# Tuning a minibinder against UPF0310 protein PYRAB08750

The target is UPF0310 protein PYRAB08750 from Pyrococcus abyssi.

Target sequence: MSYWLCITNRDNWKVVKEKNVWGVPRRHENTMKRVKPGDKLVFYVKQESRKGEVLEPMIVGIFEVVSEPYSDSTKIFKSHTPGETYPIRVKIRPIKIGEVKFKPLIPKLSFIKNKKKWSGHLMGKAMREIPEEDYKLIESLL

Starting binder: DNYSSEYISDVFMDLYHQVKRELENEGLGNISRKEFQKYFFKKADELMPEKVAKRLKKKFLKYQ

Co-folded model of the target and the binder:
């Protein structure tokens, strides 16, 4: 069983919750191919700036993977990249939904080795594997 | 560490859009490329390891 951090924004988090599906761009297919039914997905939403407000990064949910990876180019996710549909997908089911501020967790998360430049562990990724100990910490706080 | 071109490109696009949205939120969405570069370089140094930030800046100077 593997544990994954899924890196998204608030618009696409709404799609994840509504459709019970996670998707990544085709260039990240090799990472998604490692995902198996029974794996856990922890959803992280990025810091966002809107209407004079800064929305903090948050952990927002834990889902279980319930399918093998499959291709589906139906446009359900939003992207700034024309034609991007996040077509490499898995079906999921919710385990816990909530909101936990991410920044206070950074000192305690073992996968974040550079605490000052913690964003470097997440930037450029749609998802990444995390250690079980980090998953258990996050699970306990939701 | 030896960072792939694909990884650097992914980080570049994430950072570019983050800076663009932050500036738009502050009413600075129509600034010059030269001014945008200042914010992009500052944010790259703030968020990324030195080796990655250096490659992001090099890519920015070639990006049109």
């Amino acid at each position: 069983m593997s544990y994954w951090l899924c890196i998204t924004n608030r618009d696409n988090w709404k799609v994840v919750k509504e459709k019970n599906v996670w998707g990544v761009p085709r260039r990240h297919e090799n990472t998604m191919k490692r995902v198996k039914p029974g794996d856990k997905l922890v959803f992280y939403v990025k810091q966002e700036s809107r209407k004079g407000e800064v929305l903090e990064p948050m952990i927002v949910g834990i889902f279980e993977v319930v399918s093998e990876p499959y291709s589906d180019s139906t446009k359900i996710f939003k992207s700034h990249t024309p034609g991007e549909t996040y077509p490499i997908r898995v079906k999921i089911r919710p385990i816990k939904i909530g909101e936990v501020k991410f920044k206070p967790l950074i000192p305690k998360l073992s996968f974040i080795k550079n605490k000052k430049k913690w964003s470097g562990h997440l930037m450029g990724k749609a998802m990444r594997e995390i250690p079980e100990e980090d998953y258990k910490l996050i699970e306990s706080l939701l | 560490d030896n960072y792939s071109s694909e990884y650097i490109s992914d980080v570049f696009m994430d950072l570019y859009h983050q800076v663009k949205r932050e500036l738009e939120n502050e009413g600075l969405g129509n600034i010059s490329r030269k001014e945008f570069q200042k914010y992009f370089f500052k944010k790259a140094d703030e968020l990324m390891p030195e080796k990655v930030a250096k490659r992001l800046k090099k890519k920015f100077l070639k990006y049109q």

All structures and all effects on binding described here are computer predictions, not measurements.

## Helix 1 and the edges of the interface

The first candidate combines the binder swaps D10S, E22N and N25K. With these in place, predicted binding falls far below that of the reference, the best design so far, which for now is the starting binder. S10 keeps a hydrogen bond to target R27 but cannot form the salt bridge of D10, and N22 gives up only faint contacts. K25 bonds to the backbone of target S49, where N25 reaches that of K51 and G52. The lost charge pair is a plausible cause, though the swaps cannot be judged separately.

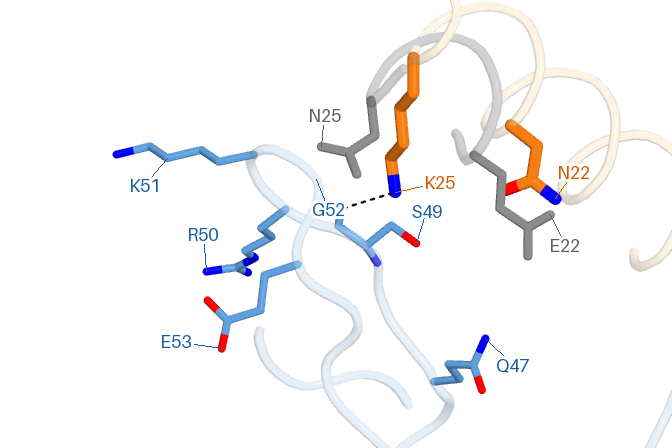
N25K and E22N beside target Q47 and S49 to E53, with old side chains gray, new ones orange and target residues blue. In every panel, a dashed line is a polar contact in that particular model; the text follows the consensus of the predictions, so the two can differ.

As a result of E50Q, in helix 3, a little predicted affinity is lost. Binder E50 only grazes target K117, and the neutral glutamine has no lasting contact. Removing an acid near a lysine may cost some attraction, although contacts also shift along helix 1.

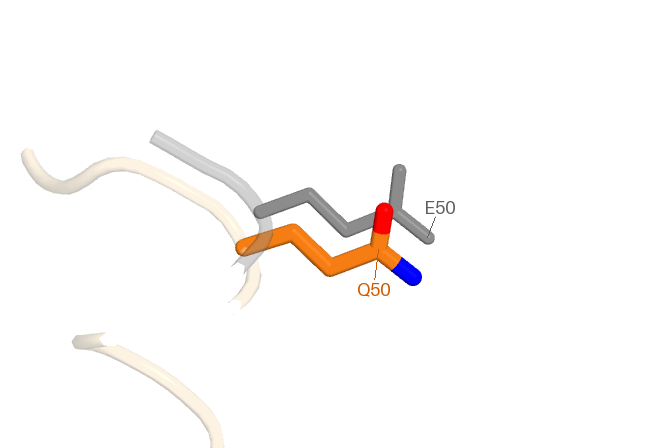
E50Q, with no target residue near enough to be drawn.

Computed against the reference, E6D comes out flat for binding and is not kept. Binder E6 just brushes target R27, and the shorter aspartate loses that touch, apparently at little cost.

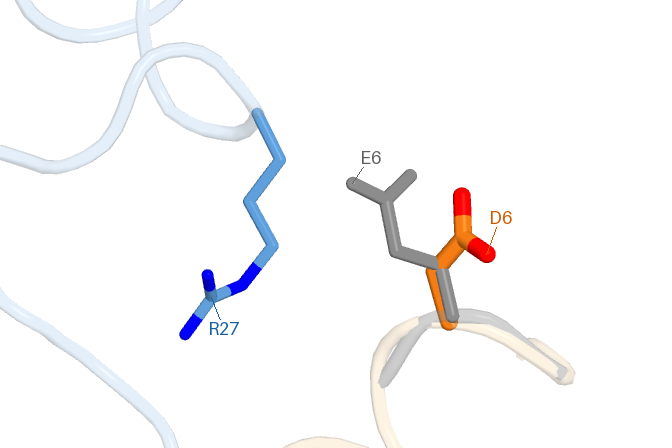
E6D beside target R27.

With D10W in place, modelled binding falls. The tryptophan lies against target R27 and G124, as the aspartate does, and also reaches H28, but the salt bridge to R27 disappears. This suggests that a matching charge is worth more here than extra contact surface.

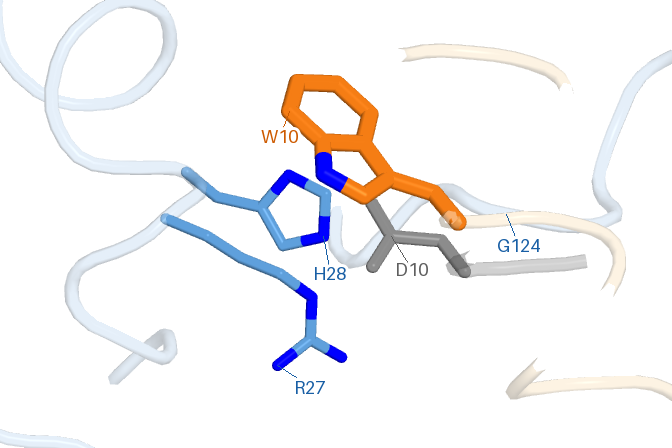
D10W among target R27, H28 and G124.

As a result of R21Q, a great deal of predicted affinity is gained, and this candidate becomes the reference. Binder R21 hydrogen-bonds to target H80. Q21 instead settles against the target strand at E48 and S49 and bonds to the backbone of S49. A shorter, neutral amide seems well suited to this exposed backbone. The gain comes even though binder Y7 loses its hydrogen bond to target G120, so that bond appears dispensable.

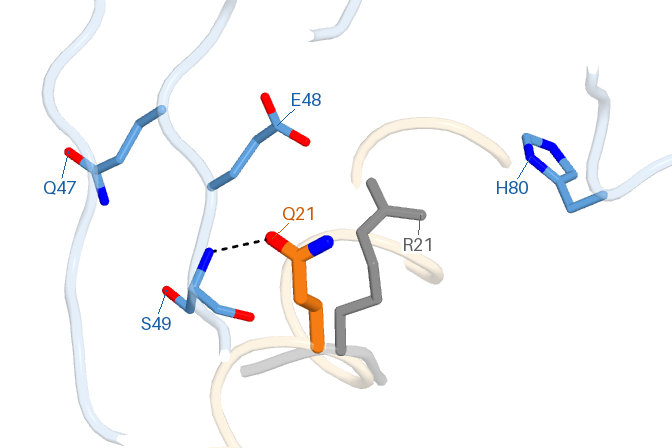
R21Q with target Q47, E48, S49 and H80.

With V11N in place, expected binding falls steeply. Binder V11 rests on target M123, whereas the asparagine version cannot be placed on the target with confidence. The likely reason is that a polar amide is a poor partner for the methionine: it must shed water and gets little in return.

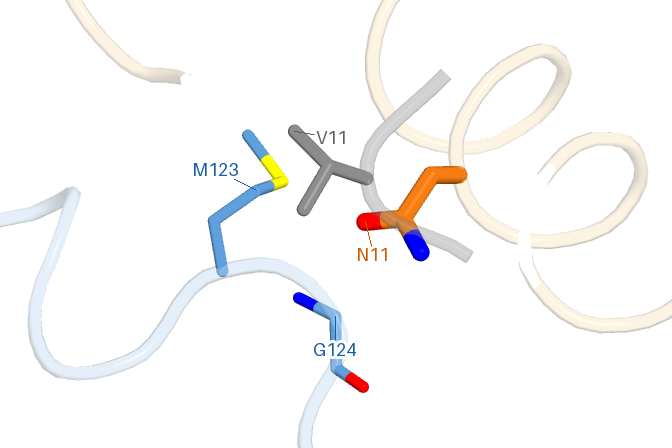
V11N beside target M123 and G124.

## Along the target's Q47 to V54 segment

Computed against the reference, the combination of Q21E, N25V and P49E is flat for binding and is set aside. Binder E21 preserves the backbone bond to target S49 but brings a negative charge close to target E48. V25 still touches target S49 and R50, without the asparagine's bonds to the backbone of K51, G52 and E53. Binder position 49 hardly meets target K117 in either form. These changes may each be small, or may be offset by a new contact between binder L15 and target M123.

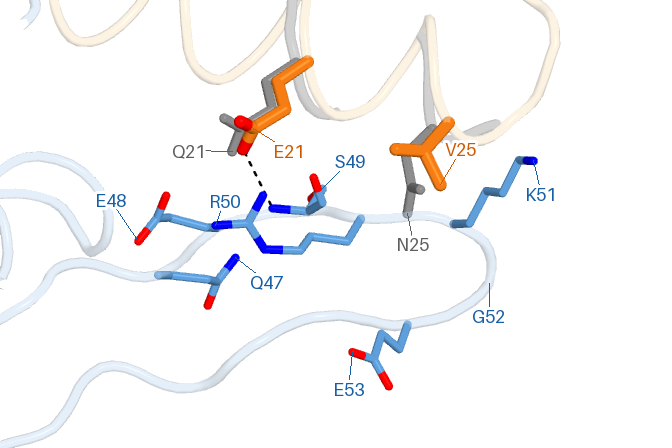
N25V and Q21E along target Q47 to E53.

With S5D, N25V and L47V in place, predicted binding falls. Binder position 5 has no stable target contact before or after. V25 again lacks the asparagine's hydrogen bonds, and this time sits against target S49 and V54. Binder V47 exchanges the leucine's contact with target S119 for a bond between its own backbone and that of target G120. Since N25V also appears in the previous, level candidate, it cannot simply be assigned the blame.

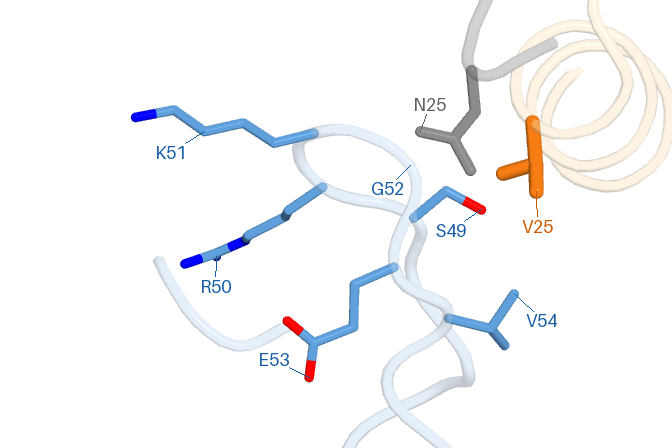
N25V beside target S49 to V54.

As a result of Q18F, affinity is predicted to be gained, and the swap joins Q21 in the reference. Binder Q18 makes only glancing contact with target M123, while F18 lies against target Q47. An aromatic ring offers a broad, rigid face to a glutamine's methylenes and flat amide, which probably puts an underused position to work.

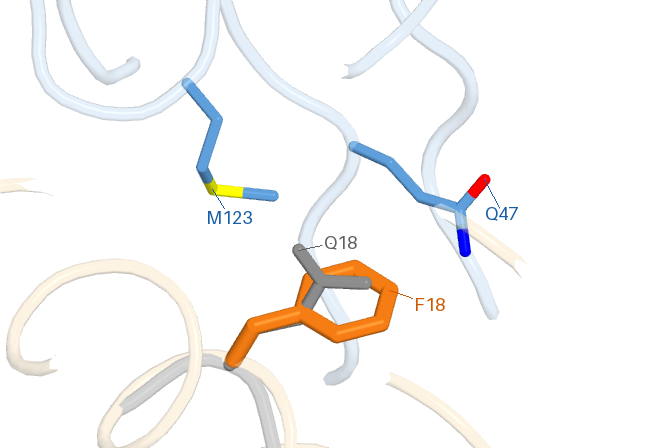
Q18F with target Q47 and M123.

Computed against the reference, N25A, L47M and E50D together are slightly positive for binding, and all three are carried forward. Binder A25 stays against target S49 and R50 while giving up the asparagine's hydrogen bonds. M47 keeps the leucine's contact with target S119 and adds a backbone-to-backbone bond with G120. D50 forms a salt bridge with target K117, which the longer glutamate only skims. No single swap can take the credit, but the hydrogen bonds at position 25 are evidently not essential in this setting.

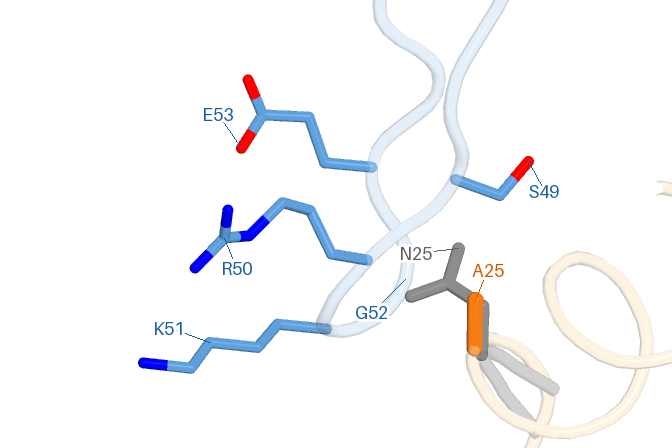
N25A beside target S49 to E53.

## Target loops at H80, R27 and M123, and the binder's periphery

With H17S in place, modelled binding slips slightly. The ring of binder H17 leans on target H80, and serine seems too short to do the same. The small loss suggests a useful but secondary contact.

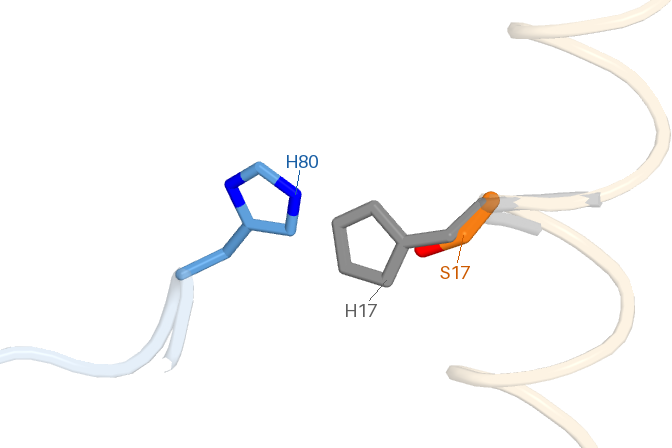
H17S beside target H80.

As a result of D10W, V11Y and F18Q, much of the predicted affinity is lost, and no reliable binding arrangement emerges. The swaps remove the acid paired with target R27, put a bulky ring where valine meets target M123, and take away the phenylalanine on target Q47. Single swaps have already favored D10 over tryptophan and F18 over glutamine, so the tyrosine's own effect is unknown.

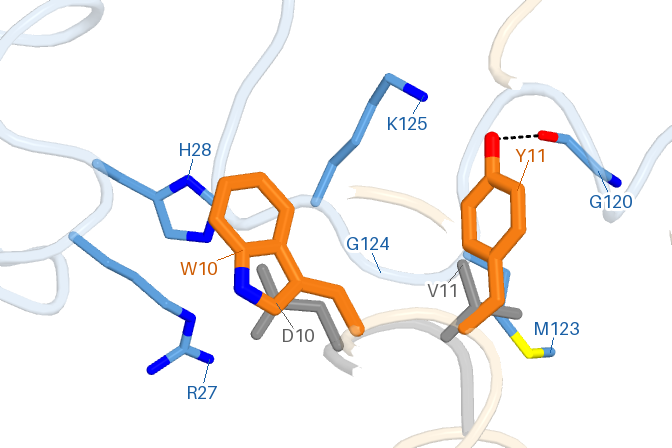
D10W and V11Y with target R27, H28, G120 and M123 to K125.

Computed against the reference, K62H leaves binding level and is not adopted. Neither lysine nor histidine at this helix 3 position holds any contact with the target, which fits the lack of effect.

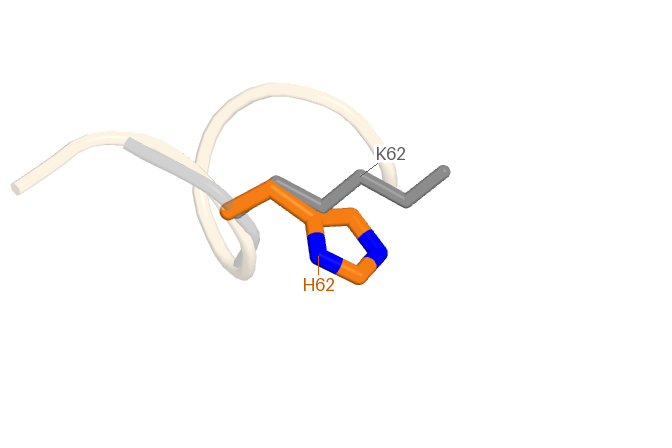
K62H, with no target residue within drawing range.

With D10Q, Q21H and E46Y in place, expected binding drops sharply. In the reference, binder D10 pairs with target R27 and hydrogen-bonds to H28, Q21 bonds to the backbone of target S49, and E46 scarcely reaches target K117. The candidate's placement is too uncertain for new contacts to be read. Disturbing two polar anchors at once is a reasonable explanation, though their shares cannot be separated.

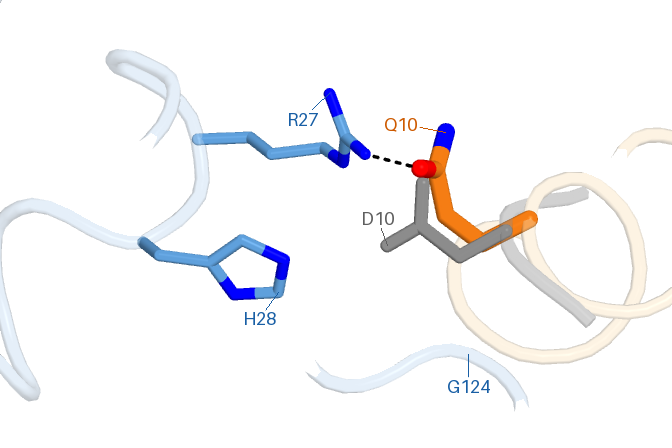
D10Q with target R27, H28 and G124.

## Helix 1 opposite target Q47 and S49

As a result of F18M, predicted affinity is lost. The methionine gives up the ring's contact with target Q47 and only brushes target M123, much like the original glutamine. Both flexible side chains trail phenylalanine, so ring shape probably matters more than hydrophobicity alone.

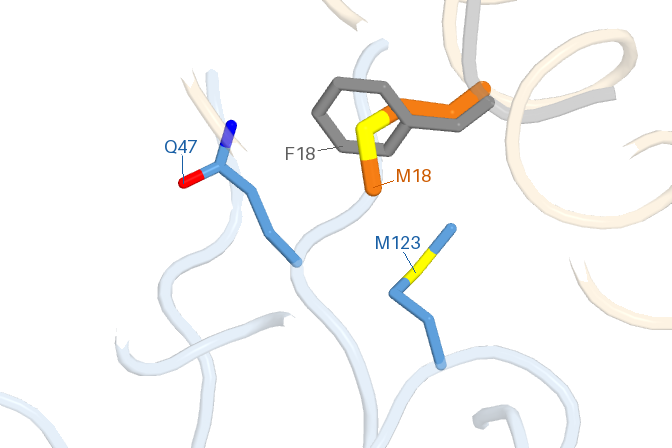
F18M with target Q47 and M123.

Computed against the reference, the set of Y7W, Q21H and M48Y is strongly negative for binding, and yields no trustworthy placement. In the reference, binder Y7 is marginal to the interface, Q21 holds the target strand, and M48 nestles against target G120 and M123. Larger rings at positions 7 and 48 may crowd that patch. Both candidates containing Q21H fare badly, but it is never tested alone.

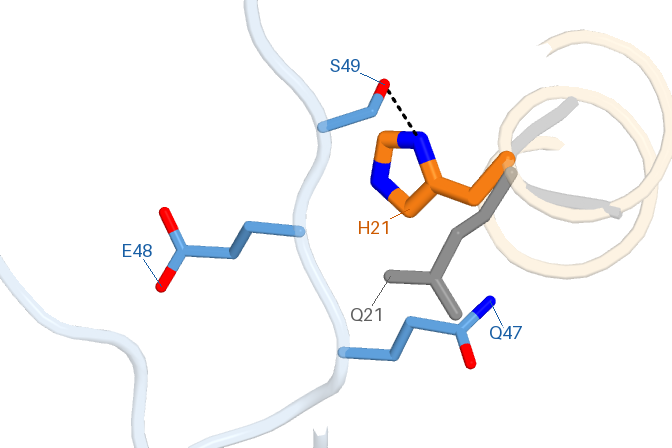
Q21H with target Q47, E48 and S49, the old binder laid onto the new pose.

With A25V in place, predicted binding falls. Alanine touches target S49 and R50, whereas valine touches S49 and G52. Binder Q21 also loses its snug contact with target E48 and S49, and binder M47 its backbone bond to target G120. The branched side chain may nudge the binder out of position. None of the candidates carrying V25 improves on its reference, although one stays level, so the cost may depend on the surrounding sequence.

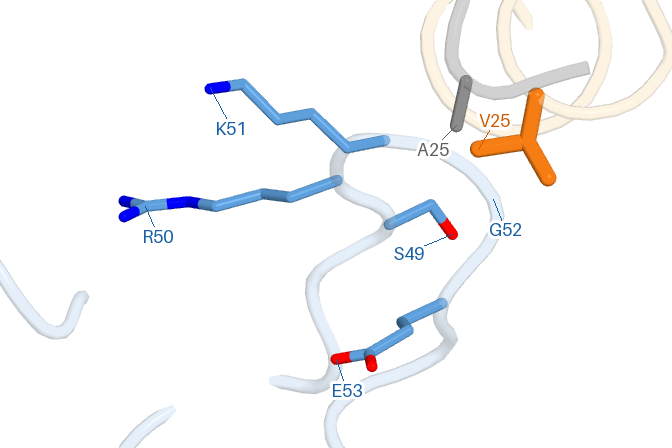
A25V beside target S49 to E53.

## The whole interface

The best design carries Q18F, R21Q, N25A, L47M and E50D, and is predicted to bind far better than the starting binder, with a confidently modelled interface.

Final binder: DNYSSEYISDVFMDLYHFVKQELEAEGLGNISRKEFQKYFFKKADEMMPDKVAKRLKKKFLKYQ

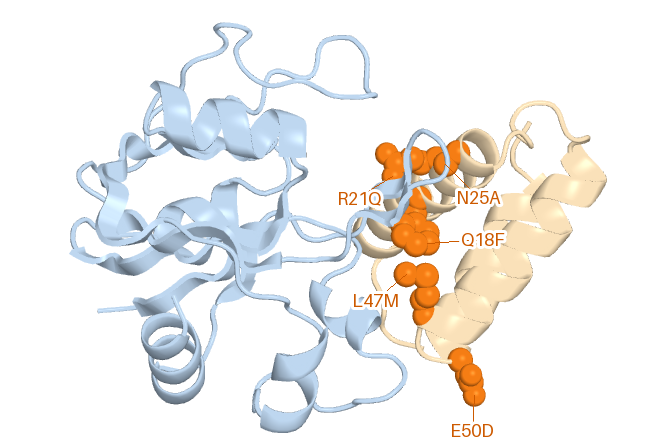
The final complex, with the target pale blue, the binder pale orange and side chains that differ from the start as orange spheres.

The predictions favor a binder whose helix 1 carries most of the interface. Single swaps support an aspartate at position 10 for target R27, a compact hydrophobic side chain at 11 for target M123, an aromatic ring at 18 for target Q47, and a glutamine at 21 for the backbone of target S49. Histidine at 17 adds a little against target H80, and alanine suits position 25 better than valine.

Other preferences rest on modelled contacts or grouped swaps. Binder D14 bonds to the backbone of target G124, and the backbones of binder D45 and M48 bond to target K117. Methionines at 47 and 48 cover target S119, G120 and M123, while an acid at 50 pairs with target K117.

The predictions argue against removing the charge at binder position 10, placing a polar amide at 11, replacing the ring at 18 with a flexible chain, or returning to arginine at 21. Conservative swaps at peripheral positions such as 6 and 62 are expected to change little.